The target was an integrating conjugative element protein: MKRILGLIVFVSFQSIGADIYSIDVFVNHEQASRVKNCHDNCQIYDLDSTEVLLNSFFGELSSDIDEAYSVVEKKLNLPEWKTHEAQIIEAQKTITKAFYLGVKKYPAIVINEKNVIYGITDVARAVNDFMSNEDNR

The starting binder was a nanobody, numbered here sequentially along its chain: EVQLVESGGGLVQPGGSLRLSCAASGFLVLLYLMSWVRQAPGKGLEWIGRIDMLGDTIYNPSLKSLVTISRDNSKNTLYLQMNSLRAEDTATYYCARVLFPPSDISYWGQGTTVTVSS

The predicted pose of the binder on its target:
């Protein structure tokens, strides 16, 4: 452990994290096209994609479990299922990540897995807001 | 009608084990992100973990050595295995179909109560 109290002058901002190592943008399907300035270390996540992907491949499934199973069982044997499976799993990981990061609504931009900024899709504005709070006097 | 019905709760001694079940109707659990949460008396909700379509699980770090989530697709049923139970694990346990945003729609069961006591 490198506890550095006598070195505060040069590392007092070690944890300041002026470096941005991750930007996670959470949007619904409509908002995805409005995301701007997502470049290095930036990922865009569509939180509606699970439902869209399920409907795209399976169609509207019956609320009757036996009928739904019949449709699903047939479609799981199709060659294209593996591609759709991968997409659905990624969408489920996206929801998991949003939940883990404490994201409550969209649009949201999460900087360094900790700073959540709601209501904007322009990453440059979110970064400016983040940097202002870090340097605010 | 989406419904989730938890069962398997009861009284168990410290150090014991218990398996909870969540029977789903109105949808196929294999296609959805499913979760277990709990609420101890007088406390807020605590996330336990979740299972995705591939069966991959992620757990609350404070609980991950004690719990295992699994499912049986042929029975449309989700399970929570709990081991080495402690008095602080006394709670009502819920399963949920996880959607986003959480404030709009998350389907929850009625819960099953686990009491860990000598």
């Amino acid at each position: 452990m490198k506890r550095i109290l006598g070195l505060i002058v040069f590392v007092s901002f070690q944890s300041i994290g002026a470096d941005i190592y991750s930007i996670d943008v959470f949007v619904n399907h409509e908002q995805a096209s409005r995301v701007k300035n997502c470049h290095d270390n930036c990922q865009i996540y569509d939180l509606d994609s699970t439902e869209v992907l399920l409907n795209s491949f399976f169609g509207e499934l019956s609320s009757d479990i036996d009928e739904a199973y019949s449709v699903v069982e047939k479609k799981l044997n199709l060659p294209e299922w593996k591609t759709h499976e991968a997409q659905i799993i990624e969408a489920q990981k996206t929801i998991t990540k949003a939940f883990y990061l404490g994201v409550k609504k969209y649009p949201a931009i999460v900087i360094n897995e900790k700073n959540v900024i709601y209501g904007i899709t322009d990453v440059a504005r979110a970064v400016n807001d983040f940097m202002s709070n870090e340097d605010n006097r | 009608e989406v419904q989730l019905v938890e069962s398997g709760g009861g009284l168990v001694q410290p150090g014991g084990s218990l398996r909870l079940s969540c029977a789903a109707s109105g949808f196929l659990v294999l296609l959805y992100l499913m979760s277990w949460v709990r609420q101890a008396p007088g406390k807020g909700l605590e996330w336990i973990g979740r299972i995705d379509m591939l069966g991959d699980t992620i757990y609350n770090p404070s609980l991950k050595s004690l719990v295992t989530i699994s499912r049986d697709n042929s029975k449309n049923t989700l399970y929570l295995q709990m081991n080495s139970l402690r008095a602080e694990d006394t709670a009502t346990y819920y399963c949920a179909r996880v959607l986003f945003p959480p404030s709009d729609i998350s389907y929850w069961g009625q819960g099953t109560t686990v009491t860990v006591s000598s």

All structures and binding outcomes below were predicted by computation, not measured.

The first candidate carried L33Q in the binder's CDR1, where the leucine had rested against target Q92 and I95. This variant showed a predicted loss in affinity, and the starting design remained the current lead. The glutamine's contacts were unknown because the complex could not be modeled reliably, but a polar amide probably suited the nonpolar I95 poorly.

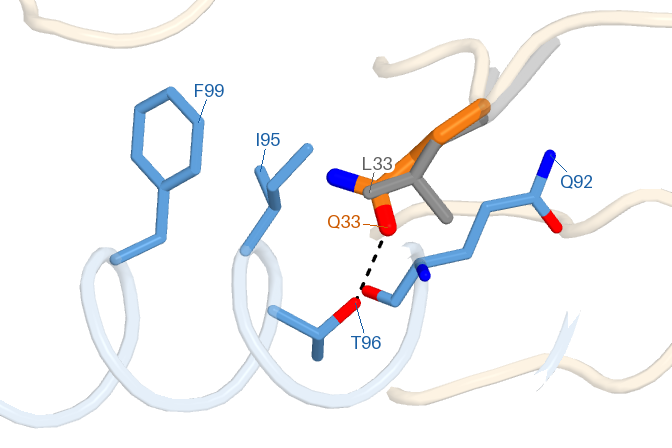
L33Q, with the old side chain in gray, the new one in orange, and target Q92, I95, T96 and F99 in blue. In every panel, a dashed line is a polar contact in that particular model; only those that persist from model to model count as bonds in the text.

D52L replaced a CDR2 aspartate that only grazed target I89 and Q92. Modeling suggested that the mutation loosened binding relative to the current lead, and it was dropped. No dependable pose emerged, and the aspartate's faint contacts did not explain the loss.

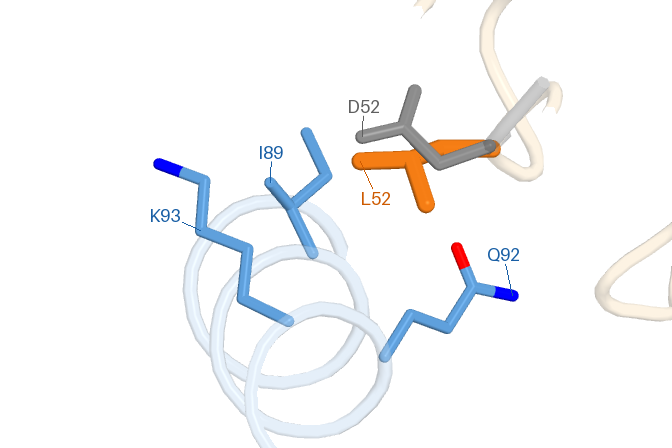
D52L beside target I89, Q92 and K93.

Y32N and L33F changed neighboring CDR1 residues, the tyrosine lying against target L54 and the leucine against Q92 and I95. With both, the binder was predicted to grip the target worse, so neither was kept. Its placement was uncertain. Asparagine may have left L54 uncovered, or phenylalanine may have crowded the leucine's site.

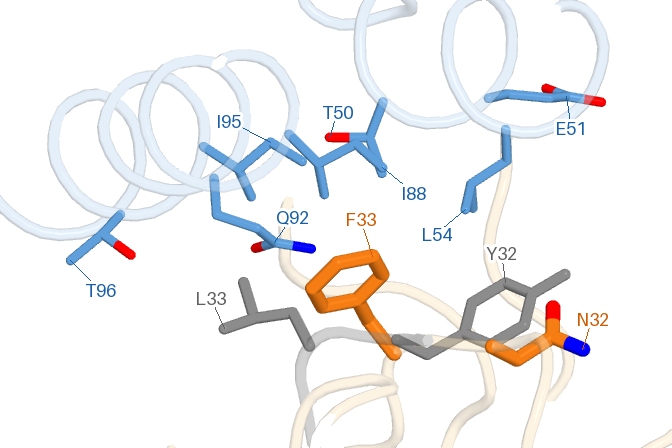
L33F and Y32N among target T50, E51, L54, I88, Q92, I95 and T96.

I58V shortened a CDR2 isoleucine that brushed target T96. The computed affinity hardly moved, and the current lead stood. Valine made no consistent contact, suggesting that the missing methyl group had contributed little.

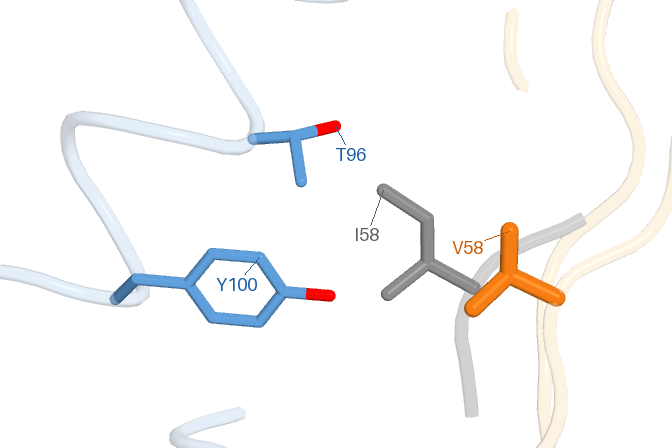
I58V with target T96 and Y100.

The next candidate combined L30F, M53I and V98L, one mutation in each CDR. Binder L30 had leaned on target Y69, and V98 had just reached target I95. Binder M53 had lain against target W81, E85, I88 and I89, with a backbone hydrogen bond to Q92. In the prediction, this binder appeared to bind far more tightly, and it became the current lead.

F30 stayed on target Y69, now pairing aromatic rings. I53 sat against target W81, I88 and Q92 and preserved the backbone bond, while L98 reached target F99. Binder R50 also gained a hydrogen bond to target T96. Better-fitting nonpolar surfaces were a plausible cause, though no single mutation could be credited.

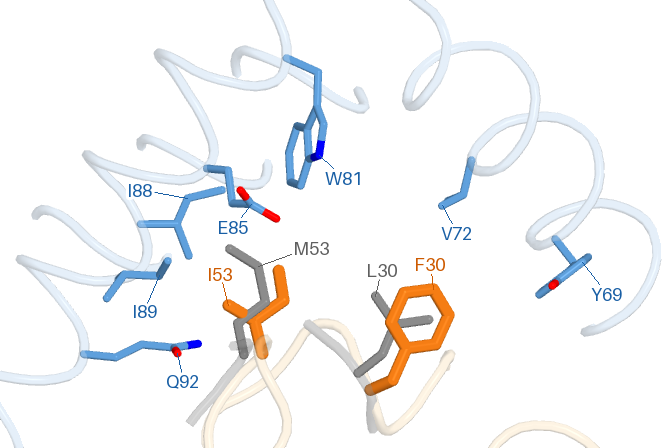
M53I and L30F with target Y69, V72, W81, E85, I88, I89 and Q92.

F27M and R97Y altered a CDR1 phenylalanine that skimmed target I65 and a CDR3 arginine that formed a salt bridge with target E51. The variant showed a large predicted loss in affinity and was discarded. M27 still only skimmed I65. Y97 lay against E51 and hydrogen-bonded to it, but binder L98 lost its contact with target F99. Giving up the charge pair was the likelier cause, although the mutations were not tested separately.

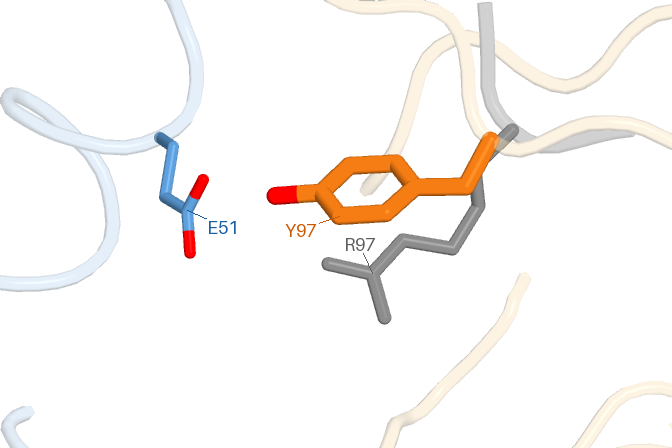
R97Y beside target E51.

P102F replaced a CDR3 proline that rested on target F99 and K104. The modeled complex suggested looser binding than the current lead's, so the proline stayed. F102 touched F99 but not K104, and binder P101 also came onto F99, while binder F100 lost target A98. The larger ring may have rearranged this version of the loop unfavorably.

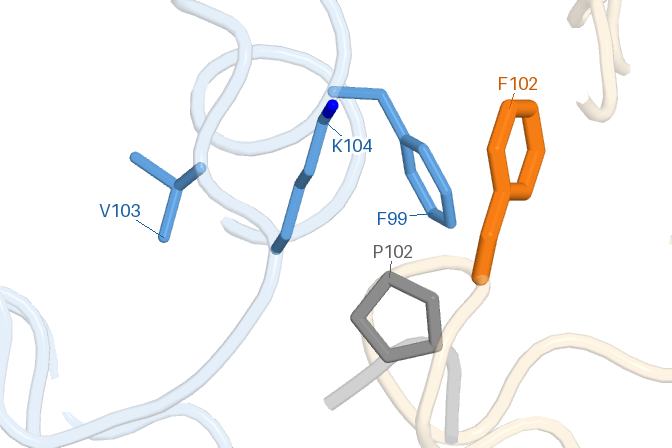
P102F with target F99, V103 and K104.

F100G removed a CDR3 ring nestled among target L47, A98, V103, K105 and Y106. The binder was predicted to grip about as well as before, and the mutation was not adopted. Glycine made only a glancing contact with target I95. The contacts did not explain why losing so much packing cost so little.

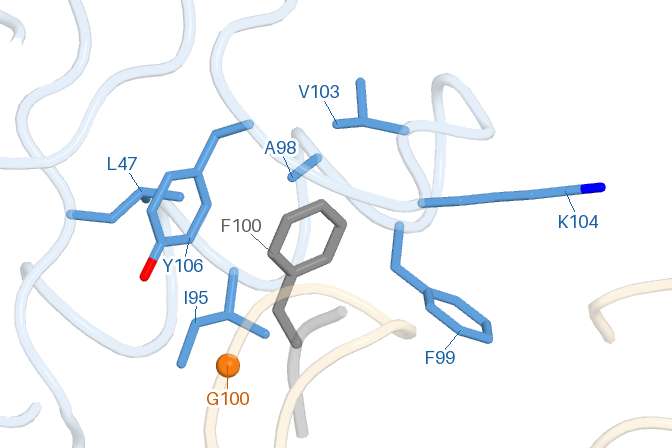
F100G amid target L47, I95, A98, F99, V103, K104 and Y106.

L28W and I53Q were tried together. In CDR1, L28 had fitted among target I65, A68, Y69 and V72; in CDR2, I53 had met target W81, I88 and Q92, its backbone bonding to Q92. Predicted affinity moved sharply downward, and both mutations were rejected. No trustworthy pose was found. Tryptophan may have been too bulky for its site, glutamine too polar for its own, or both.

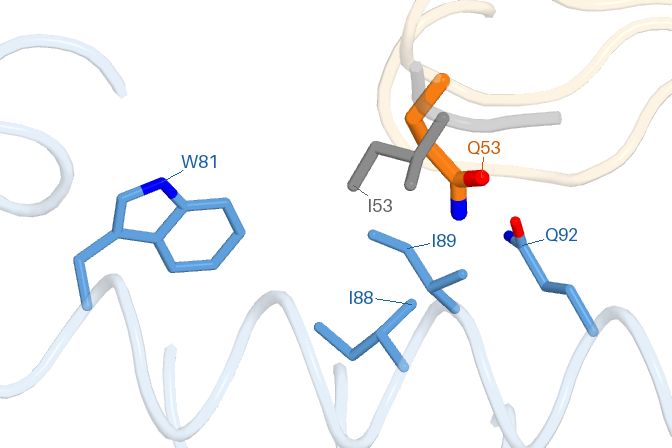
I53Q, with the variant overlaid on the earlier design's pose, near target W81, I88, I89 and Q92.

L54A trimmed a CDR2 leucine that contacted target E85 and I89. The modeled binder appeared to bind more tightly and became the current lead. Alanine retained I89 and let go of E85, while binder D52 settled against target Q92. Removing a greasy side chain from beside a charged glutamate may have let the loop seat more comfortably.

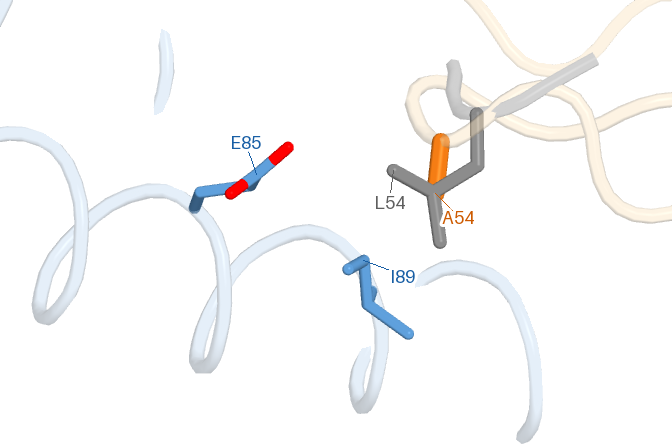
L54A beside target E85 and I89.

I105M changed a CDR3 isoleucine that had no lasting contact with the target. The variant showed essentially no change in predicted affinity and was set aside. Methionine just reached target F99, probably too lightly to matter.

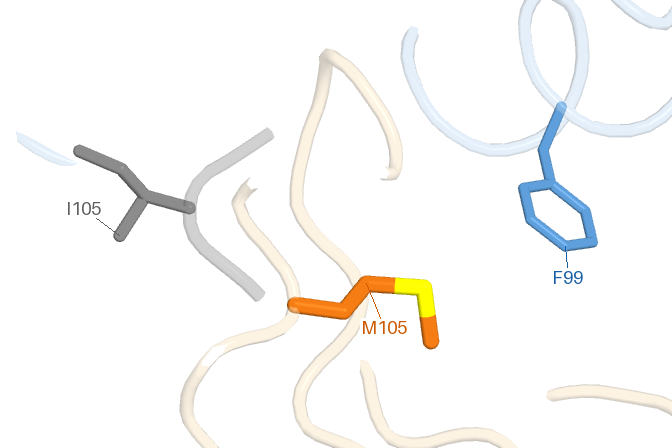
I105M near target F99, with the old binder overlaid on the new pose.

G26Y and P102M replaced a CDR1 glycine that grazed target S63 and I65 and the CDR3 proline, which made no regular contact in the current lead. The modeled complex suggested that binding was about unchanged, and neither was retained. Y26 lay against target S63 and M102 against target F99, so added contact alone did not seem to be enough.

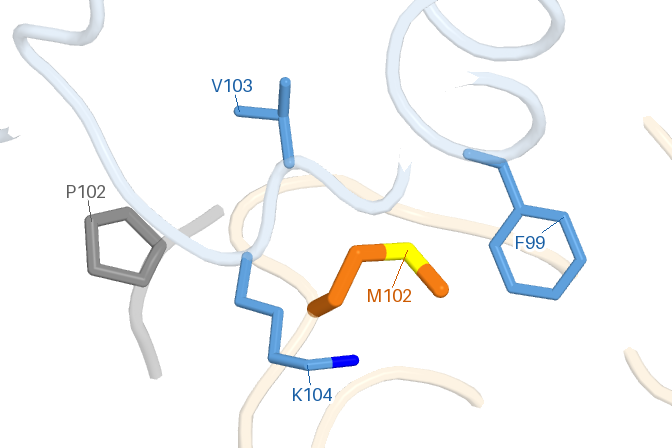
P102M near target F99, V103 and K104, with the old binder overlaid on the new pose.

L99N put an amide in place of a CDR3 leucine that pressed on target E51. The binder's predicted grip was about the same, leaving the current lead in place. Asparagine only brushed target E51 and I95. A leucine against a charged side chain had presumably offered little to lose.

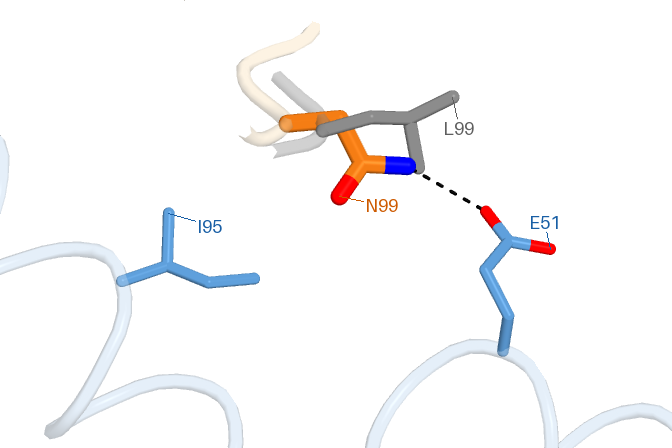
L99N with target E51 and I95.

L28F enlarged the CDR1 leucine held among target I65, A68, Y69 and V72. Computed affinity moved downward, and the leucine stayed. Phenylalanine kept A68, Y69 and V72 but lost I65, and the salt bridge from binder R97 to target E51 disappeared. The ring may have fitted this helical surface poorly enough to shift the binder.

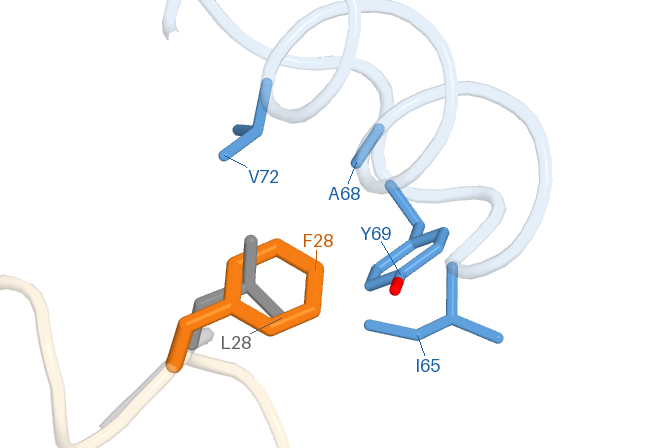
L28F among target I65, A68, Y69 and V72.

L28Y exchanged the same leucine, on the same target patch, for tyrosine. In the prediction, the binder appeared to bind far less tightly, and the candidate was dropped. It could not be placed with confidence. As with phenylalanine and possibly tryptophan, aromatic bulk seemed unwelcome, and the hydroxyl may have added the cost of burying a polar group.

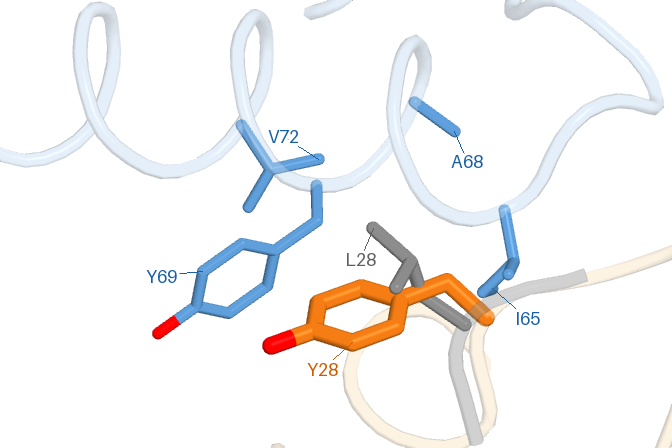
L28Y among target I65, A68, Y69 and V72.

Another candidate joined D52T, I58V and F100L. Binder D52 had rested on target Q92, I58 on target T96, and F100 on target L47, A98, V103, K105 and Y106. The variant showed a predicted loss in affinity and was not kept. T52 held on to Q92, V58 had no stable partner, and L100 met target L47, D48 and I95, away from the V103–Y106 loop. Since I58V and F100G had each been tolerated earlier, the loss may have come from replacing the aspartate or from the combination.

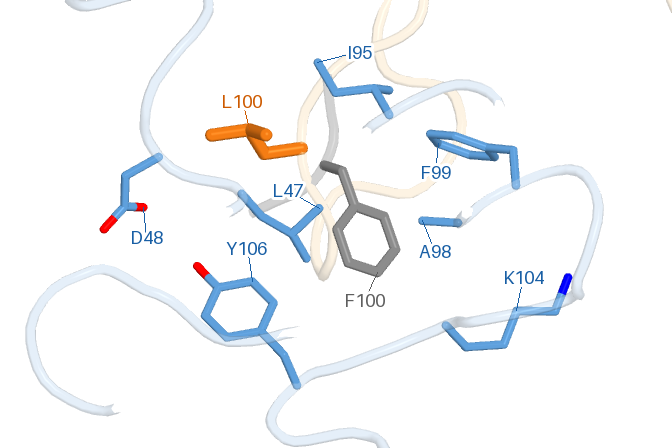
F100L with target L47, D48, I95, A98, F99, K104 and Y106.

L99N and P102F were then paired in CDR3, where the leucine lay against target E51 and the proline had no consistent contact. The modeled complex suggested tighter binding, and this candidate became the current lead. N99 lightly touched target E51 and I95, F102 settled against target I95, A98 and F99, and the binder's framework W47 gained contact with F99.

Alone, L99N had been neutral and P102F unfavorable, so asparagine may have let the loop present the ring to this nonpolar patch. However, P102F had been tried alone before L54A was adopted, and that difference could also have mattered.

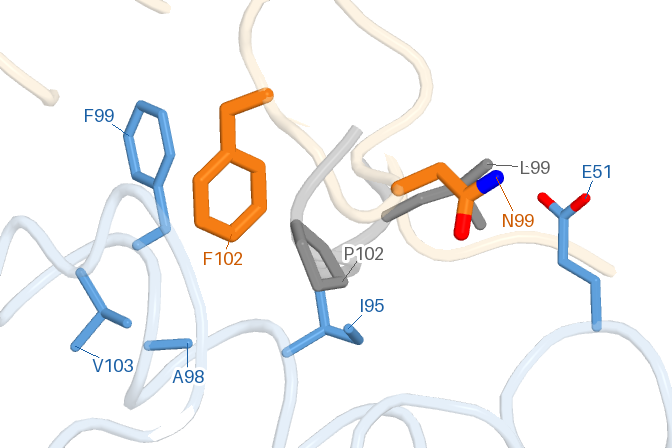
P102F and L99N near target E51, I95, A98, F99 and V103, with the old binder overlaid on the new pose.

The best design overall carried L30F, M53I, L54A, V98L, L99N and P102F. Its interface was modeled with confidence, and it was predicted to bind far better than the starting nanobody.

Its sequence was: EVQLVESGGGLVQPGGSLRLSCAASGFLVFLYLMSWVRQAPGKGLEWIGRIDIAGDTIYNPSLKSLVTISRDNSKNTLYLQMNSLRAEDTATYYCARLNFPFSDISYWGQGTTVTVSS

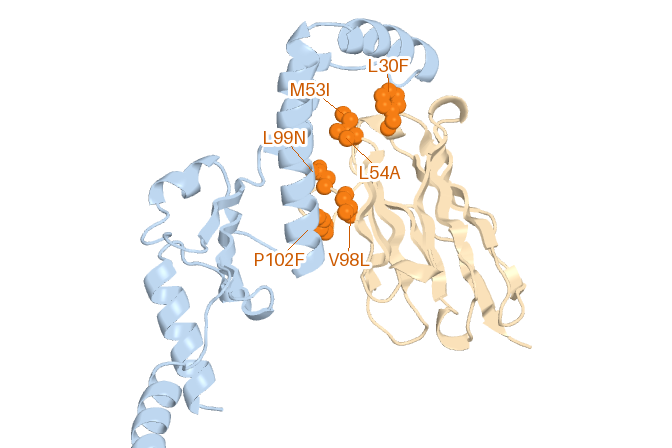
The whole final complex, with the target in pale blue, the binder in pale orange and side chains that differ from the start as orange spheres.

The predictions favored a binder that covered the target's helices with nonpolar side chains of suitable size. In CDR1, that meant leucine at 28 against target I65, A68, Y69 and V72, and leucine at 33 against target Q92 and I95. Between them, F30 met target Y69 and V72, L31 met target F58 and V72, and Y32 covered target L54. In CDR2, the favored design placed isoleucine at 53 against target W81, I88 and I89, with a small alanine at 54. Target F99 was surrounded by binder W47, L98 and F102, the last favored only in a candidate that also had N99.

The favored polar contacts were the salt bridge from binder R97 to target E51, the hydrogen bond from R50 to target T96, and those around target Q92, which met D52 and bonded to the backbone of binder residues 31 and 53. Binder F100 made broad contact but seemed dispensable, and single mutations at 58, 99 and 105 mattered little. The predictions argued against aromatic residues at 28, glutamine at 33 and leucine at 52 and, on the weaker evidence of combined mutations, against asparagine at 32, phenylalanine at 33, glutamine at 53 and losing the positive charge at 97.